# Editing a nanobody against a YruB-family glutaredoxin-like protein

The target was a YruB-family glutaredoxin-like protein from Bacillota.

Target sequence: MVKVYSMPDCPWCKKAKAYLNTKGIDYIDINVEKDIAGRKELLEISKEQNIPTININGNIIVGFDKDKIDEYLNL

Starting nanobody, numbered sequentially along the chain: QVQLVESGGGLVQAGGSLRLSCAASGFTKPILFMAWYRQAPGKEREWVAAIVFADGSTKYADSVKGRFTISRDNAKNTVYLQMNSLKPEDTAVYYCYVLSGEPYWGQGTQVTVSA

Folding the sequences together gives this model.
């Protein structure tokens, strides 16, 4: 299970999603601009309220960190 | 023009209280989160508390739970940090943080807690 907490106009969010798409990874895109429940999830799972935030099977990555994405997805 | 105006810092004895304010203005997109961070000399900046601006949901760092309270006034686009039972280790520059389209940071306000 992969969730990406993002906003449409966020450049690093776009880069993170593009990387996941390039690797063929299915993910749930949580738009925190419109999804208040998604904002609350982000608040609960992270000590940082910044985007992108990526949850890979309970492993939380704040920002676009390709090395951590690769590690948690065994890429 | 986006502005974050922080106030309420100062010098206080251990066990005392301070209330910080951060007034946000000039934002054209919804304010999603407001938060407080702090940075003590020689240390990395650390998160203190955050609030989902739309519904008032809050979360606190373990080091401040039960002592600090974050709150908001949506009509004024202002967040507050009520700091009670202050300790010398709370001494730091406190920064207001806003996520609205992108991250914004205040210039910081000094809080000094004397033993």
């Amino acid at each position: 299970m992969v969730k990406v907490y993002s906003m449409p106009d966020c450049p690093w969010c776009k880069k993170a999603k593009a990387y996941l798409n390039t690797k063929g990874i299915d993910y749930i895109d949580i738009n925190v601009e419109k999804d208040i429940a998604g904002r609350k999830e982000l608040l609960e799972i992270s000590k940082e309220q910044n985007i992108p935030t990526i949850n890979i099977n309970g492993n939380i990555i704040v920002g676009f960190d390709k090395d951590k994405i690769d590690e948690y997805l065994n890429l | 023009q986006v502005q974050l105006v922080e106030s309420g810092g100062g010098l206080v004895q251990a066990g005392g209280s301070l209330r910080l304010s951060c007034a946000a203005s000039g934002f054209t997109k919804p304010i999603l989160f407001m938060a407080w961070y702090r940075q003590a000399p020689g240390k990395e900046r650390e998160w203190v508390a955050a609030i989902v601006f739309a519904d008032g949901s809050t979360k606190y760092a373990d080091s401040v739970k039960g002592r600090f309270t974050i709150s908001r006034d949506n009509a004024k686009n202002t967040v507050y940090l009520q700091m009670n039972s202050l300790k010398p280790e709370d001494t730091a520059v406190y920064y207001c943080y806003v996520l609205s389209g992108e991250p914004y940071w205040g210039q910081g306000t000094q809080v000094t807690v004397s033993a």

All structures and binding changes described here are a computational model's predictions, not experimental observations.

## CDR3 and CDR2 along the target's loops and helix

The first variant combined L99R and E102Q in CDR3. L99 had only grazed the target's Q49 and N50, and E102 had no consistent partner. Predicted affinity was about the same, so the starting nanobody remained the working design. R99 reached target I51, binder K29 gained a salt bridge to target E33, and binder W47 hydrogen-bonded to the backbone of target K47. Losses may have offset these additions: the binder's A50 and V52 gave up some packing, and its Y97 lost a hydrogen bond.

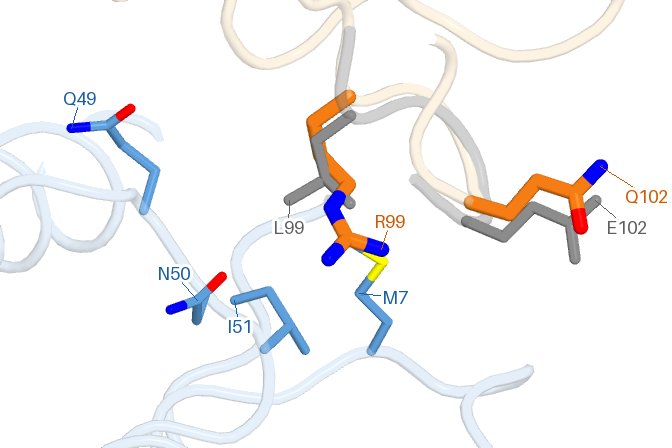
L99R and E102Q near target Q49, N50 and I51, with old side chains gray, new ones orange and target residues blue. In every panel, a dashed line is a polar contact in that particular model; the description keeps to bonds found in a majority of the models.

S57N lengthened a CDR2 serine that rested against K40 on a target helix. The variant ranked worse and was dropped. It could not be placed reliably on the target, so its contacts were unknown, but a larger amide may have fitted poorly so close to the helix.

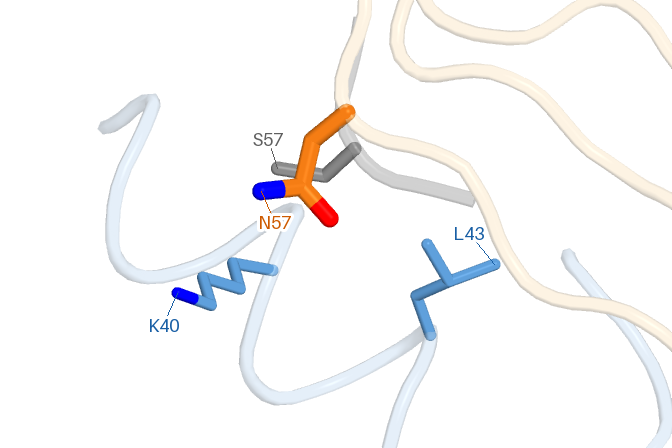
S57N beside target K40 and L43.

In CDR3, Y97L replaced a tyrosine that lay against target Q49 and hydrogen-bonded to its backbone. The predicted loss was large, and tyrosine stayed. No dependable complex emerged. Leucine has neither a flat ring nor a hydroxyl, so it probably could not reproduce either interaction with this loop.

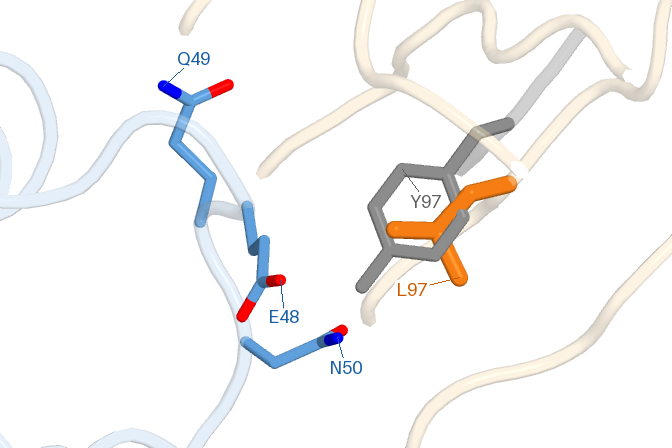
Y97L with target E48, Q49 and N50.

T58W put tryptophan at a CDR2 position where threonine had just brushed target L43. Predicted affinity decreased, and the edit was set aside. The binding arrangement was uncertain, though the bulky indole may have been hard to accommodate among its neighbours.

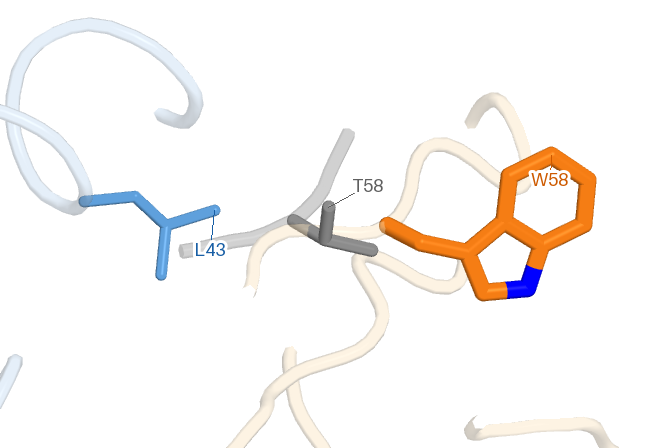
T58W near target L43.

V52A shortened a CDR2 valine nestled against the target's R39, K40 and L43. This edit was expected to hurt badly and was not kept. Although the variant had no trustworthy placement, removing two methyl groups plausibly left a gap against the leucine and the hydrocarbon stems of the two basic residues.

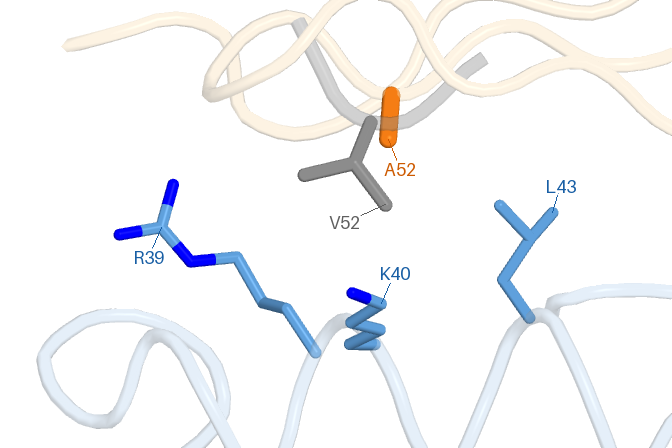
V52A facing target R39, K40 and L43.

T58V in CDR2 was paired with L99T in CDR3. Both original residues made only glancing contact, T58 with target L43 and L99 with target Q49 and N50. The pair ranked far worse and was discarded. No reliable structure was available, and such light original contacts did not explain the loss or point to either edit.

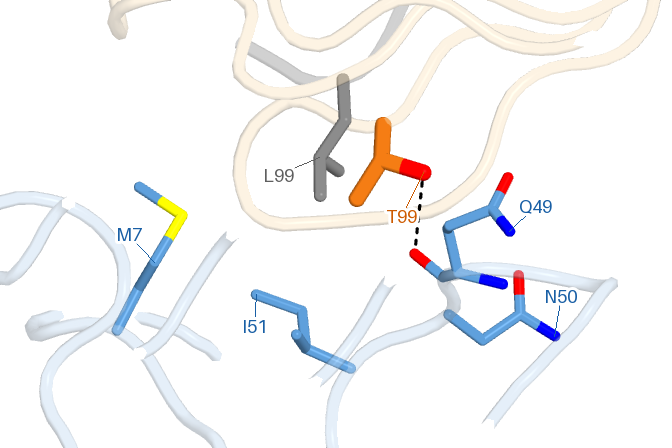
L99T near target Q49, N50 and I51.

D55G removed a CDR2 side chain that leaned on target K40 and formed a salt bridge with it. Predicted affinity was lower, leaving the working design unchanged. The new contacts could not be established, but glycine offers the lysine no countercharge and may also have loosened the loop.

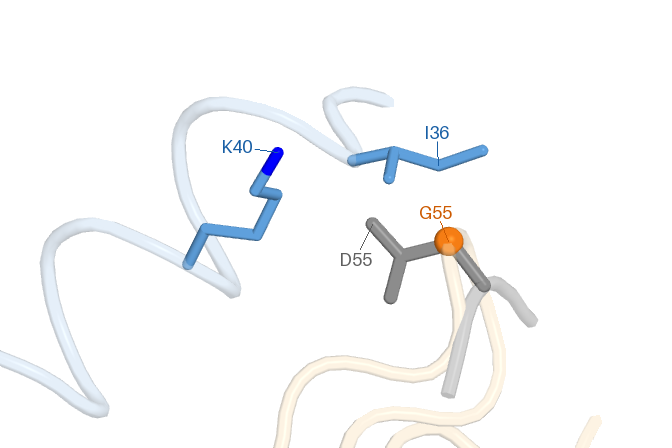
D55G laid onto the earlier design's pose, with target I36 and K40.

## CDR1 and its neighbouring loops

L32F and F33Y enlarged adjacent CDR1 residues. The binder's L32 had touched target M7, V32 and R39, while its F33 sat against target R39, L42 and Q49. A large predicted loss followed, and neither edit was retained. The complex was too uncertain to interpret. These sites may have had little room for an added ring or hydroxyl, though either edit alone could have been responsible.

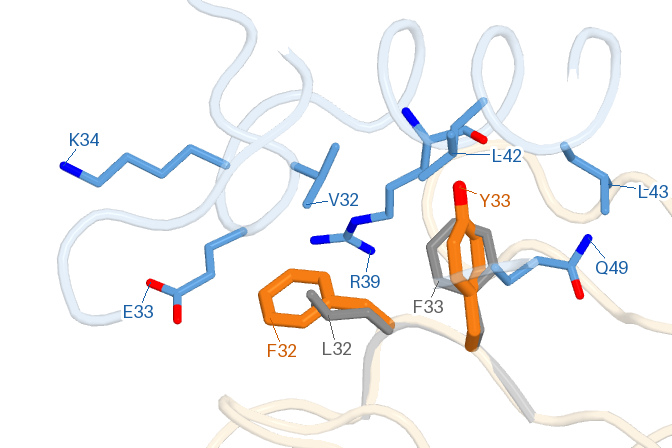
L32F and F33Y laid onto the earlier design's pose, with target V32, R39, L42 and Q49.

T58H revisited the CDR2 threonine that skimmed target L43. Predicted affinity increased, and this variant became the working design. Histidine touched that leucine just as lightly, so the contacts did not explain the gain. Its modest, polar ring may have suited the local loop structure better than threonine or tryptophan.

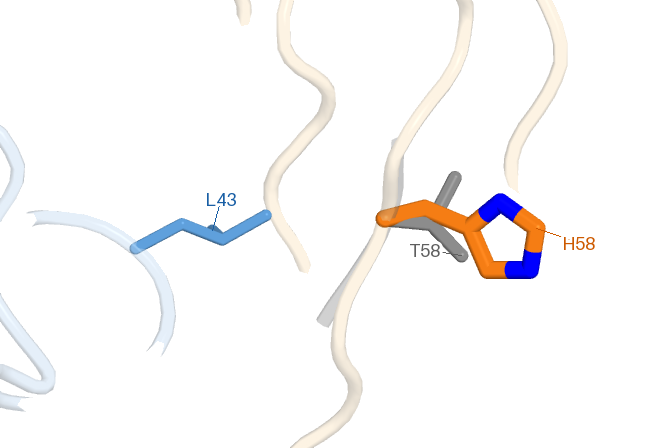
T58H beside target L43.

V52I and A54S came together in CDR2, where V52 met target R39, K40 and L43, and A54 met target I36. The variant ranked worse and was not adopted. I52 kept the valine's partners, while S54 traded its nonpolar contact for a hydrogen bond to target R39. Binder F33 reached target L43, but binder S57 lost target K40. The extra bulk or polarity may have shifted the loop, at a cost the new hydrogen bond did not repay.

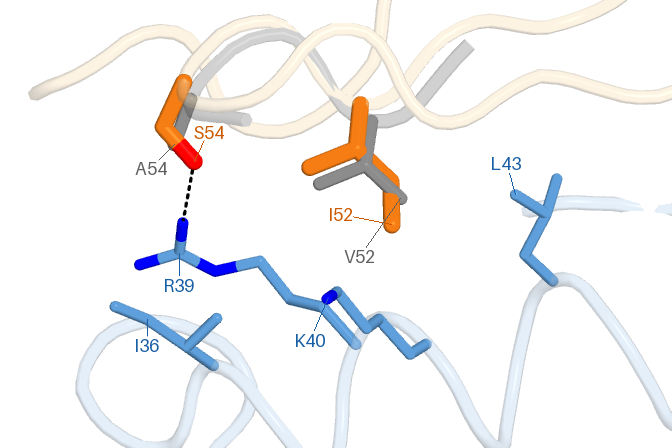
V52I and A54S against target I36, R39, K40 and L43.

Y97H and G101T changed the CDR3 tyrosine bonded to target Q49 and a glycine that scarcely reached target M7. Predicted affinity was essentially unchanged, and the working design stayed as it was. H97 retained only a faint contact, whereas T101 settled against target M7 and D9. The binder's P30, F33 and L99 gained packing, and its L32 lost some. Gains around position 101 may have balanced a weaker hold at 97.

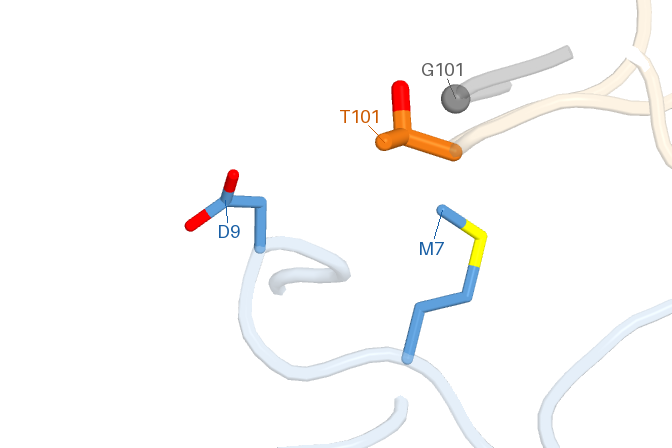
G101T beside target M7 and D9.

L32A in CDR1 was combined with P103F in CDR3. In the working design, L32 contacted target M7, V32, E33 and R39, while P103 grazed target N50. Predicted affinity was much lower, and both edits were dropped. No credible placement was found. Losing the leucine's broad packing was a plausible cause, but replacing proline could also have altered CDR3.

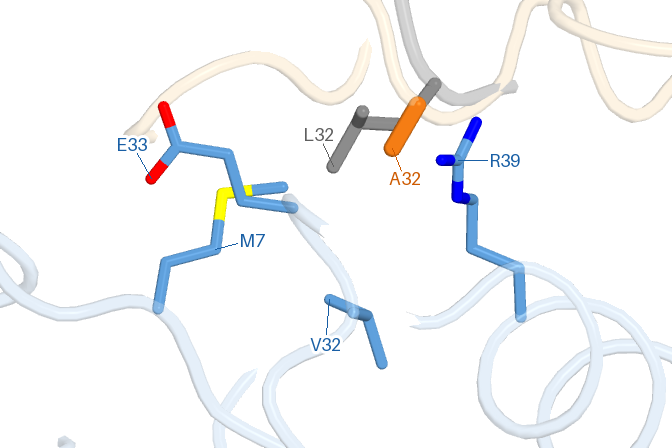
L32A among target M7, V32, E33 and R39.

## The charged contacts and the target's M7 loop

K29R in CDR1 and D55E in CDR2 each preserved a charge. K29 had formed a salt bridge with target D9, and D55 with target K40. The pair brought a predicted gain and entered the working design. R29 bridged to both D9 and E33 of the target, and E55 kept its salt bridge while lying against target I36 and K40. Binder P30 picked up target E33, and binder A54 lost target I36. Longer reach probably helped, although the edits' separate contributions were unknown.

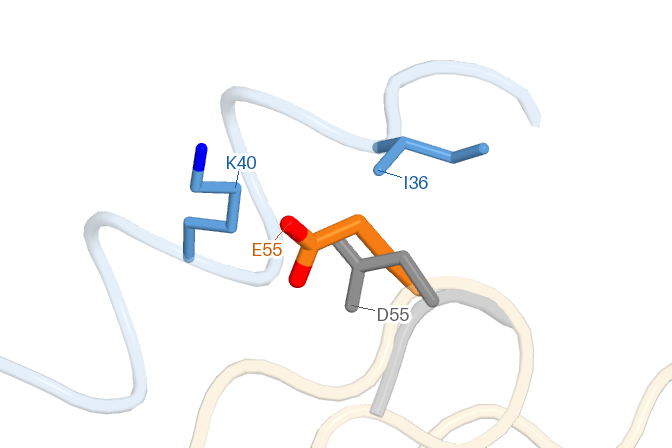
D55E with target I36 and K40.

G101F and P103N altered two CDR3 residues with only marginal contacts, to target M7 and N50 respectively. Predicted affinity was higher, and both were carried forward. F101 spread across target M7, D9 and C10, while N103 remained peripheral. The binder's F33 and L99 gained packing as its L32 and A50 lost some. Covering the target loop with a ring was a likely benefit, but an effect of removing proline could not be excluded.

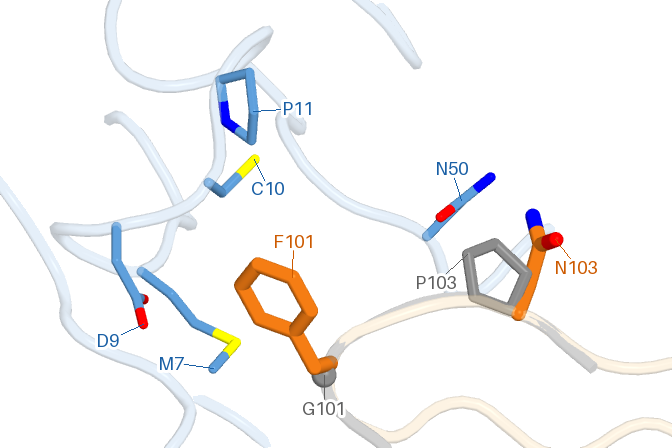
G101F and P103N with target M7, D9, C10 and N50.

## The target's Q49 loop and the surrounding surface

L99F introduced a ring where the CDR3 leucine now rested on target N50. The edit was expected to hurt, so leucine stayed. F99 contacted both N50 and I51 of the target, and binder L32 regained target E33. However, binder Y97 no longer lay against target Q49, nor binder F33 against target L43. The ring seemed to win its contact at the expense of its neighbours.

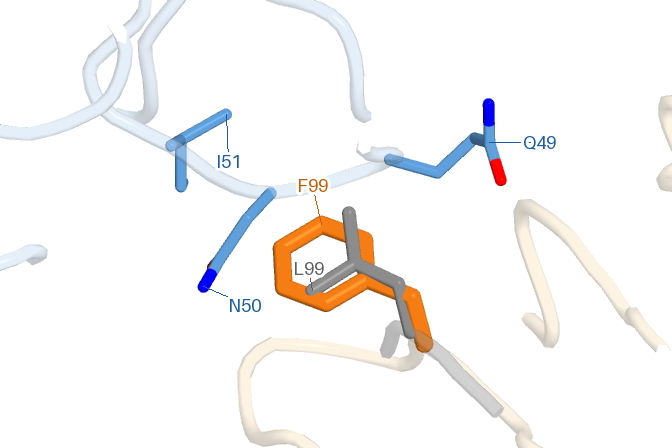
L99F near target Q49, N50 and I51.

R29S in CDR1 was joined by the reversion H58T in CDR2. R29 had paired with the target's acidic D9 and E33, while H58 brushed target L43. Predicted affinity decreased sharply, and the variant was rejected. S29 had no stable partner, T58 stayed marginal, and the binder's P30 and F33 lost target E33 and L43 respectively. The missing salt bridges probably mattered, but the reversion also undid an earlier predicted gain.

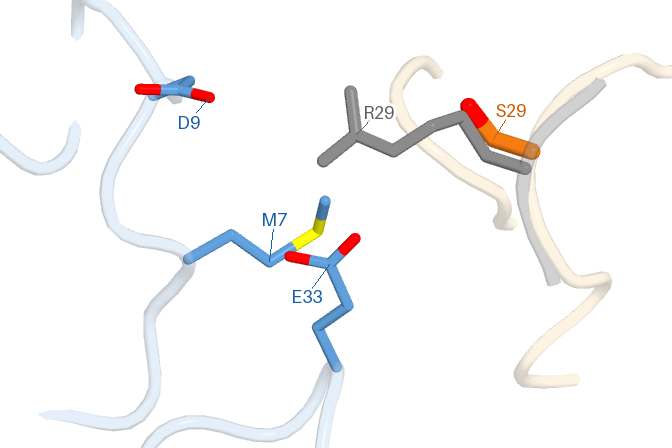
R29S with target M7, D9 and E33.

S57T added a methyl group to the CDR2 serine lying against target K40. It ranked far worse, and serine was retained. T57 only skimmed target K40 and L43, and binder F33 lost that leucine, although binder Y37 gained a hydrogen bond to the backbone of target K47. Together with S57N, this suggested a tight site, where branching near the backbone was especially awkward.

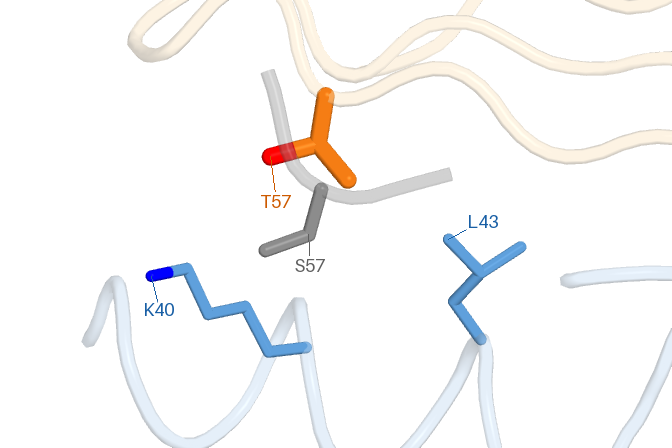
S57T facing target K40 and L43.

F33I in CDR1 and Y97I in CDR3 replaced two aromatic residues. F33 had touched target R39, L42, L43 and Q49, and Y97 had held Q49 through packing and a backbone hydrogen bond. The predicted loss was large, and neither edit was kept. I33 retained only target L42 and Q49, and I97 had no lasting contact, though binder L99 now met Q49. The shorter, branched side chains probably could not span the space the rings had filled, consistent with Y97L.

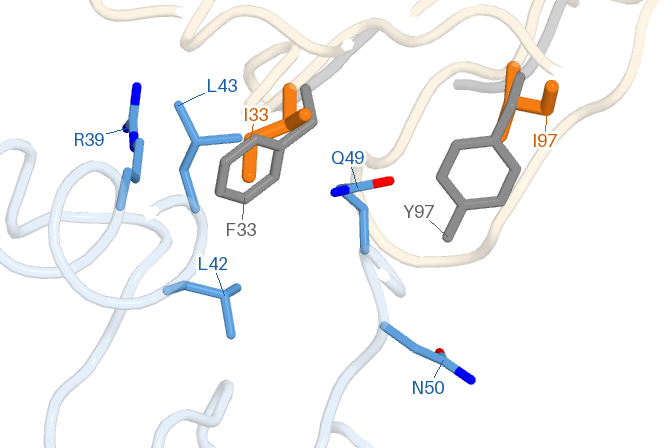
F33I and Y97I with target R39, L42, L43 and Q49.

## The interface as a whole

The best design carried K29R, D55E, T58H, G101F and P103N. It ranked far better than the starting nanobody, and its interface was predicted with moderate confidence.

Final sequence: QVQLVESGGGLVQAGGSLRLSCAASGFTRPILFMAWYRQAPGKEREWVAAIVFAEGSHKYADSVKGRFTISRDNAKNTVYLQMNSLKPEDTAVYYCYVLSFENYWGQGTQVTVSA

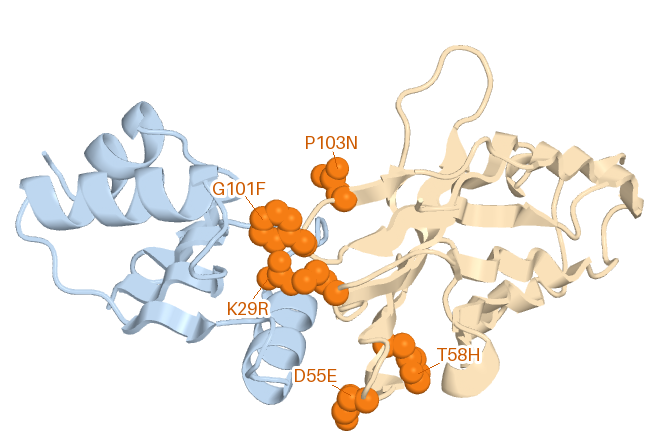
The final complex, with the target pale blue, the binder pale orange and side chains that differ from the start as orange spheres.

The predictions favored a closely fitted core, with the binder's L32, F33 and V52 against the target helix around R39 to L43, and a small serine at 57. Binder position 97 appeared to need a ring beside target Q49, with tyrosine the best supported choice. Around that core, they favored long, complementary charges: arginine at 29 for target D9 and E33, and glutamate at 55 for target K40. Phenylalanine at 101 covered the target's M7 loop. Those three choices were each supported by paired edits, whereas histidine at 58 was favored on its own, for no evident reason.

The predictions argued against resizing the core residues, replacing the aromatic rings with branched aliphatic side chains, enlarging position 57 or removing the salt bridges. They also disfavored tryptophan at 58 and phenylalanine at 99, where an added contact came with the loss of established packing.